A minibinder against GTP-dependent dephospho-CoA kinase

The target is the kinase from Cenarchaeum symbiosum: MGTLILDSMVNKEAVLREAPPGTILVTVGDVTSERISGFGMTPLLQIIDGKTRRAAHEPAGPPPDVEIIRCENPAGGISPECIETIRRALGSSSPLRLVVSGEEDLLVIPACIYAPDGAVIMYGQPGRGLVAIHVDAGIRYKAKGLLDSVS

The starting binder has 74 residues: MAELRRAALRAMIYIVLVEDDNASGEPIPSPNGTVERAYRDPRTGSIRVLFRAPDGTRYVFENGRLVEERPAPQ

The two are predicted to dock like this:
Amino acid sequence: MGTLILDSMVNKEAVLREAPPGTILVTVGDVTSERISGFGMTPLLQIIDGKTRRAAHEPAGPPPDVEIIRCENPAGGISPECIETIRRALGSSSPLRLVVSGEEDLLVIPACIYAPDGAVIMYGQPGRGLVAIHVDAGIRYKAKGLLDSVS
Amino acid sequence: MAELRRAALRAMIYIVLVEDDNASGEPIPSPNGTVERAYRDPRTGSIRVLFRAPDGTRYVFENGRLVEERPAPQ
Repeated sequence: MGTLILDSMVNKEAVLREAPPGTILVTVGDVTSERISGFGMTPLLQIIDGKTRRAAHEPAGPPPDVEIIRCENPAGGISPECIETIRRALGSSSPLRLVVSGEEDLLVIPACIYAPDGAVIMYGQPGRGLVAIHVDAGIRYKAKGLLDSVS
Repeated sequence: MAELRRAALRAMIYIVLVEDDNASGEPIPSPNGTVERAYRDPRTGSIRVLFRAPDGTRYVFENGRLVEERPAPQ
């Protein structure tokens, strides 16, 4: 199942409890990705909008050396280009930042489908906090059903 | 309407993946209004999202599709 960390309770220790060192981590959303980077963590894959470029905080040190990849995802759906981009990214041996032209929030769905078992997908849920999805066969099955519902 | 559908889809994703039903009835704020309820309908198994727009209009989404629109109460 997914786990909710209430927004007021989000800190490095809470995130590490959900995604211990060595866990394959994916972050979805500009704010979520910035929060995780601010804790000194580097996900295998960061998925961001690129259009929400307002700095939420100043980096304390040099940015990590993360390769940039891109796809186009028009609002209200999930493009085949972005699905394939995410599938390939999750097989990478080094960290990637996916900059999405369009909207990135629904891309949590293909991330859940293609991430290996034991990976953790993190995204922000408006009005709640930070969600951590622990990928397994059950989560993957549910994410495939969600993909079918999004048209 | 596109922004309302996006908010409803996010609520559906949350219900399906986290299984945290809005059972308390507490509204969930979002940028374009409020998710009043998001739940799995026990009769049909469908995910229903009840959304209130800022003008008071109510929308019902079922599995991400708008199925009902009710005007604001007088």

The binder's first helix lies along a hydrophobic surface formed by target L106, V108, I109, I133, I139 and L146. Bordering it are the target's acidic E103 to D105, its Q125 to R128 segment, and its N-terminus. All structures and binding outcomes here are computed rather than measured. Each mutant is made from, and compared with, the incumbent, the best binder so far.

The first mutant, I28E with P29L, is predicted to bind about as strongly as the starting design, which stays. On the first strand, I28 rests against target R128, whereas glutamate hydrogen-bonds to target Q125 and touches P126. Position 29 remains peripheral. The new polar contact may simply offset what is lost.

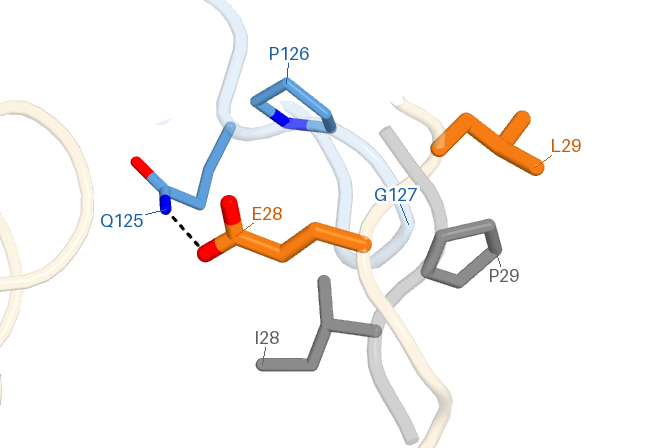
I28E and P29L beside target Q125, P126 and G127, with old side chains gray, new ones orange and target residues blue. Dashes in these pictures mark polar contacts in a single prediction; a bond that most other predictions lack is treated as absent in the text.

For R6K, L9I and E19V, predicted binding is probably weaker than the incumbent's. In the helix, lysine pairs with target E104 and D105 instead of E103 and D105, and isoleucine retains the contact with target L106. Valine, in the following loop, gives up target M1 and a salt bridge to target K142. No single mutation can be blamed.

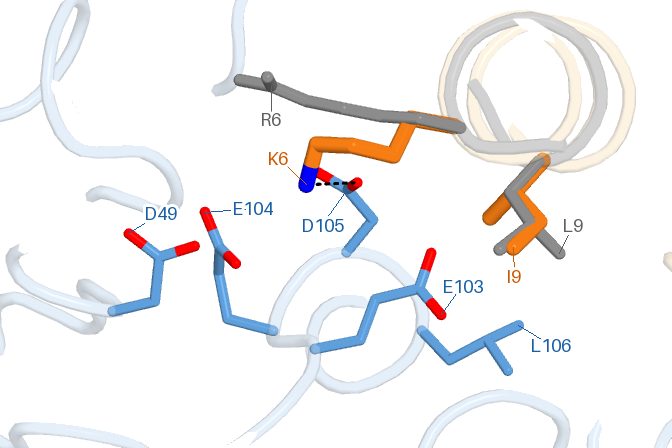
R6K and L9I with target E103, E104, D105 and L106.

The likely effect of Y14S, P29N and N63E is that predicted binding gets weaker. The helical Y14 lies against target Q125 and V131, while serine hydrogen-bonds to target Y123 and Q125. N29 stays marginal, and loop residue E63 gains a hydrogen bond to target S149. These bonds may not repay the loss of the ring's packing.

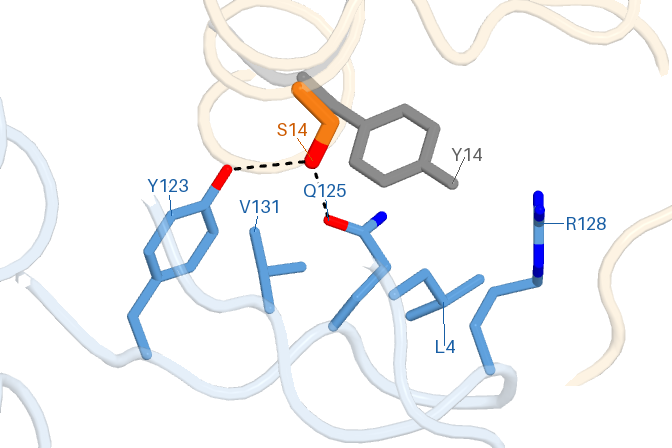
Y14S with target Y123, Q125 and V131.

The M12L and V16I mutant is modelled to bind about as well as the incumbent and is not kept. Both helix positions still meet target L146, and I16 still meets target K142, although L12 lets go of target S149. Similar hydrophobic bulk apparently does similar work.

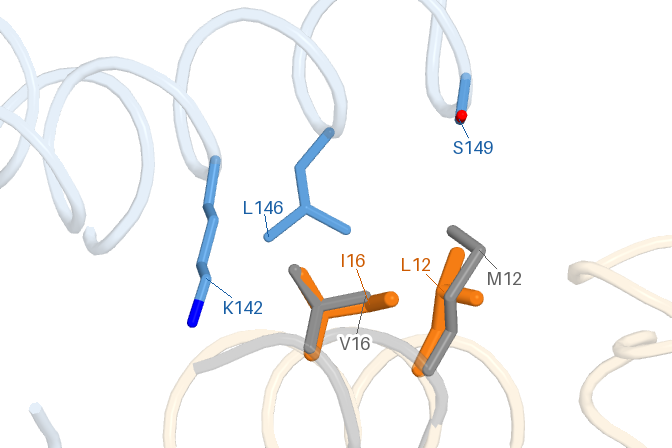
M12L and V16I with target K142, L146 and S149.

With V18R and E19G, computed binding is weaker. At the helix end, arginine keeps valine's contact with target G2 and adds a hydrogen bond to the backbone of target M1, while glycine forfeits the bridge to target K142. The binder shifts, bringing its R6 near target K51, where like charges may repel.

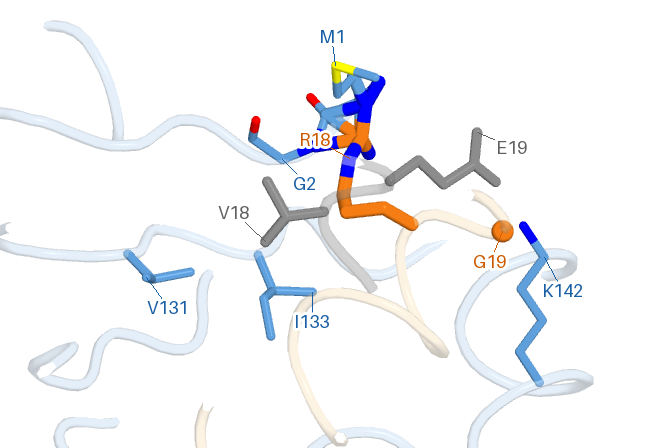
V18R and E19G with target M1, G2 and K142.

E19F with P29Y is expected to leave binding much the same, so the incumbent stands. Phenylalanine finds no lasting partner, tyrosine only grazes target P126 to R128, and the binder moves on the site. The salt bridge from E19 to target K142 thus appears dispensable.

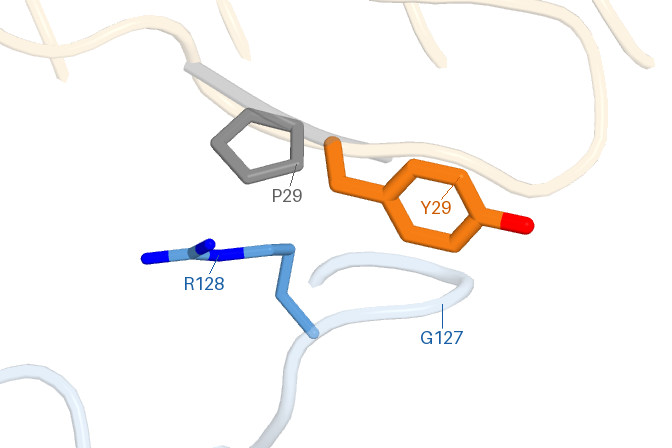
P29Y with target G127 and R128.

The mutant carrying M12L, D21E and G25S is predicted to bind less strongly. Leucine again holds target L146 but not S149, and the binder's neighboring I13 loses target V108 and L146. Loop positions 21 and 25 have no stable contact before or after. The same packing losses were tolerated with M12L and V16I, so they do not readily explain the decline.

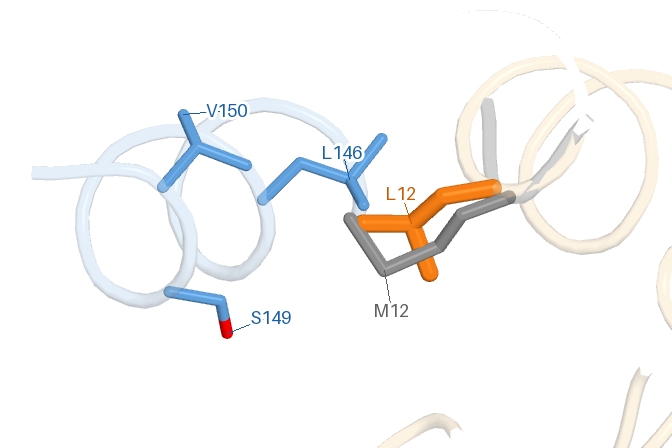
M12L with target L146, S149 and V150.

For R6H with Y14E, modelled binding is on par with the incumbent's, and neither is kept. Histidine trades salt bridges to target E103 and D105 for broader packing and hydrogen bonds to target D105 and the G76 backbone. Glutamate loses target V131 but both packs and hydrogen-bonds with target Y123 and Q125. One mutation could be masking the other's cost.

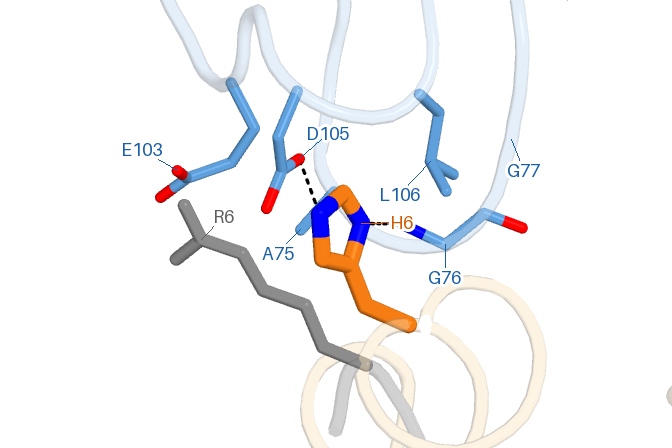
R6H with target A75, G76, E103, D105 and L106.

The predicted effect of I13W, Y14M and P29I is far weaker binding. In the incumbent, I13 sits mid-helix among target V108, I109 and L146. The mutant cannot be placed reliably, so its contacts are unknown. Tryptophan is plausibly too large for that recess, though the other mutations may contribute.

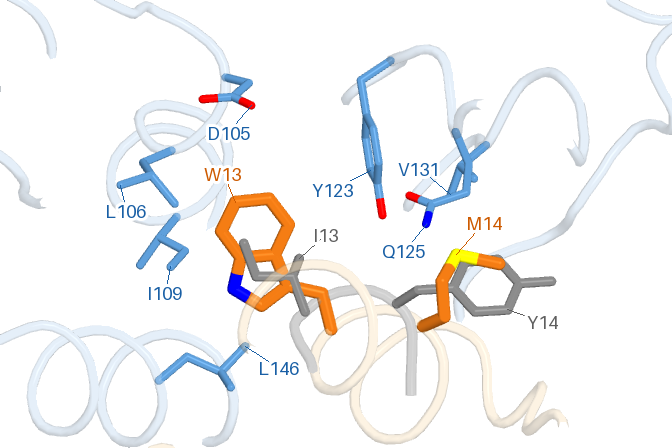
I13W and Y14M with target I109, Q125, V131 and L146.

The A11E and E26R mutant is predicted to bind more strongly and becomes the incumbent. Where the helical alanine only brushes target Q125, glutamate hydrogen-bonds to it and forms a salt bridge with target R128. The binder's R10 also gains a backbone hydrogen bond with target Q125, and its Y14 settles against target R128. Loop position 26 stays unengaged, making E11 the likelier cause, though it is not tested alone.

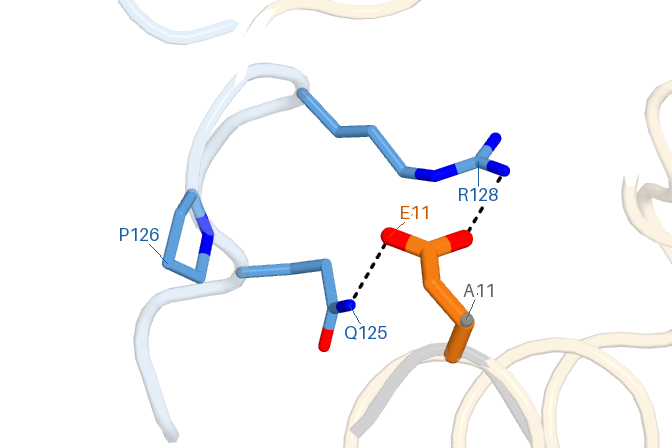
A11E with target Q125, P126 and R128.

With V18T, E19G and G25S, computed binding is stronger, and all three are carried forward. Threonine touches target G2 as valine does, glycine drops the bridge to target K142, and S25 has no regular partner. The contacts do not explain the gain. E19G and G25S each appeared in a rejected mutant, so context seems to matter; perhaps a small polar residue suits the helix end.

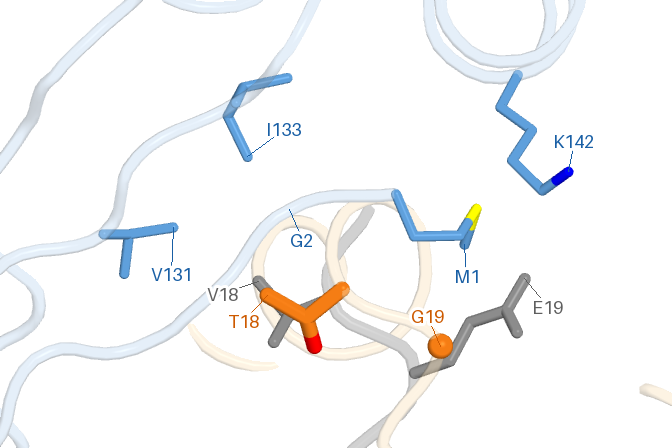
V18T and E19G with target M1, G2 and K142.

R6Y, V16W and A23D are expected to weaken binding greatly. Tyrosine hydrogen-bonds to the backbone of target G76 and G77 but surrenders arginine's salt bridges. Tryptophan extends valine's contacts to target G145 and the K142 backbone, while loop position 23 loses its faint touch on target R128. Since the R6H mutant tolerated losing those bridges, aromatic bulk is a likelier problem than charge alone.

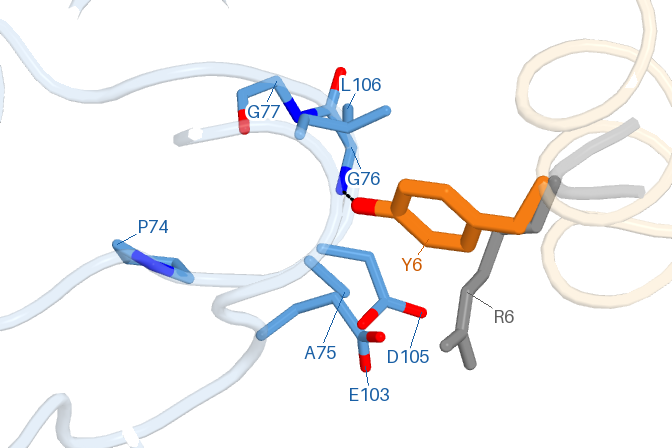
R6Y with target G76, G77, E103 and D105.

The T44D, G45N and N63D mutant is modelled to bind about as strongly as the incumbent, which stays. Positions 44 and 45, where a loop enters the third strand, remain off the interface, and position 63 only skims target S149 in either form. The added charges presumably have little to act on.

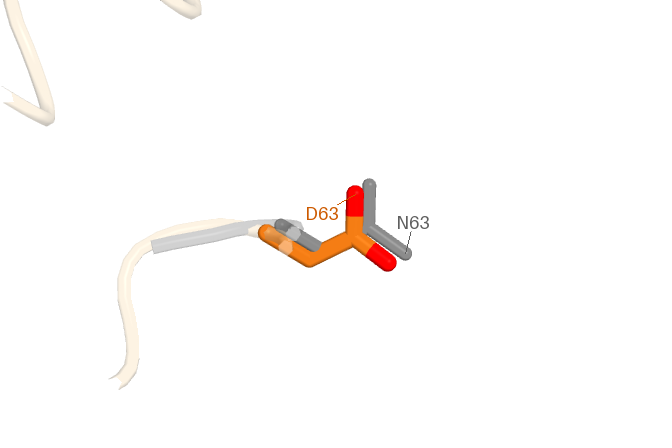
N63D, with no target residue near enough to draw.

For E11A with T18V, predicted binding is far weaker. Both restore starting residues. Alanine abandons the bonds to target Q125 and R128, and the supporting contacts from the binder's R10 and Y14 go too. Valine still meets target G2. This suggests that the network around E11 matters, without excluding a role for T18.

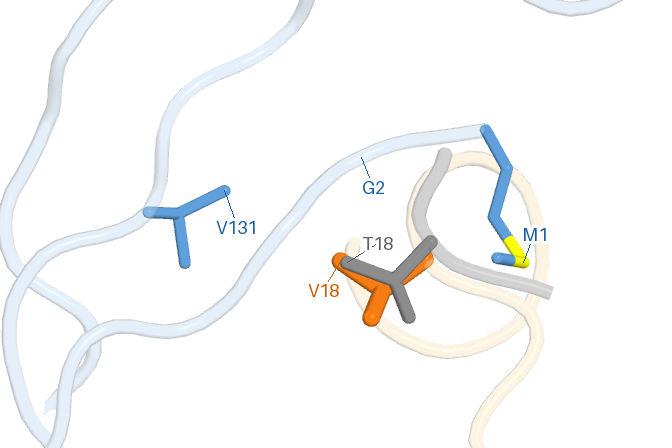
T18V with target M1, G2 and V131.

The computed effect of M12I, V16W and S24D is much weaker binding. Position 12 loses target S149 and nearly leaves L146, while tryptophan spreads over target K142, G145 and L146. The binder's I13 also loses target L146. In the loop, D24 turns a glancing contact with target R128 into a salt bridge, which apparently cannot make up for disturbed hydrophobic packing.

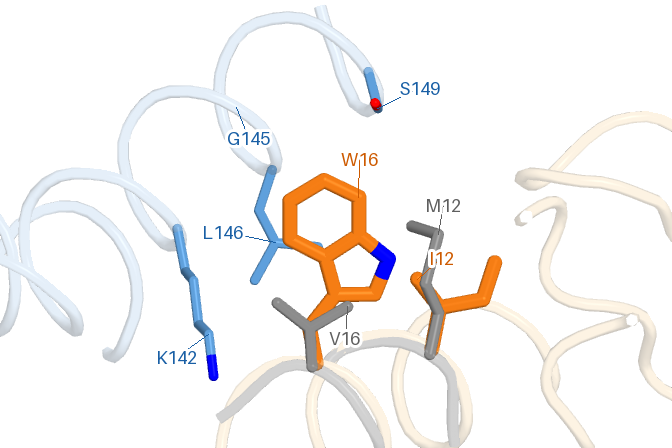
M12I and V16W with target K142, G145, L146 and S149.

The S30V and A53S mutant is predicted to bind slightly more strongly and becomes the incumbent. Neither strand position engages the target before or after, although the binder's I28 regains target R128. Any benefit is probably indirect, perhaps through how the strands sit.

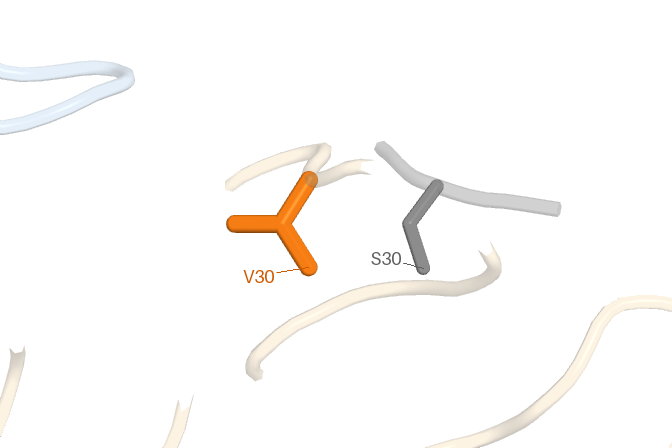
S30V, with no target residue near enough to draw.

This last incumbent is the best design overall: MAELRRAALREMIYIVLTGDDNASSRPIPVPNGTVERAYRDPRTGSIRVLFRSPDGTRYVFENGRLVEERPAPQ

It carries A11E, V18T, E19G, G25S, E26R, S30V and A53S. Its predicted binding is far better than the starting design's, with moderate confidence in the modelled interface.

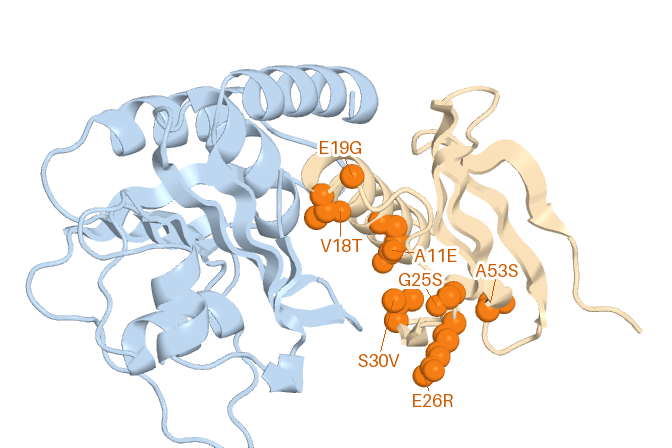
The final complex, with the target pale blue, the binder pale orange and mutated side chains as orange spheres.

The predictions favor a helix with a moderately sized hydrophobic face: binder L9 on target L106, and binder M12, I13, V16 and L17 gathered around target L146, with L17 also bonding to target G2 backbone to backbone. At the edges they favor complementary charge, with binder R6 and R10 facing the target's acidic patch and binder E11 joining target Q125 and R128, supported by packing from binder Y14 and I28. A small residue such as threonine suits binder position 18, and position 19 needs no salt bridge.

They disfavor mutants with tryptophan at binder position 13 or 16, serine at 14, arginine at 18, or a return to alanine at 11, although each was tried alongside other mutations. Across the series, added polar contacts seem most useful when the hydrophobic face keeps its fit.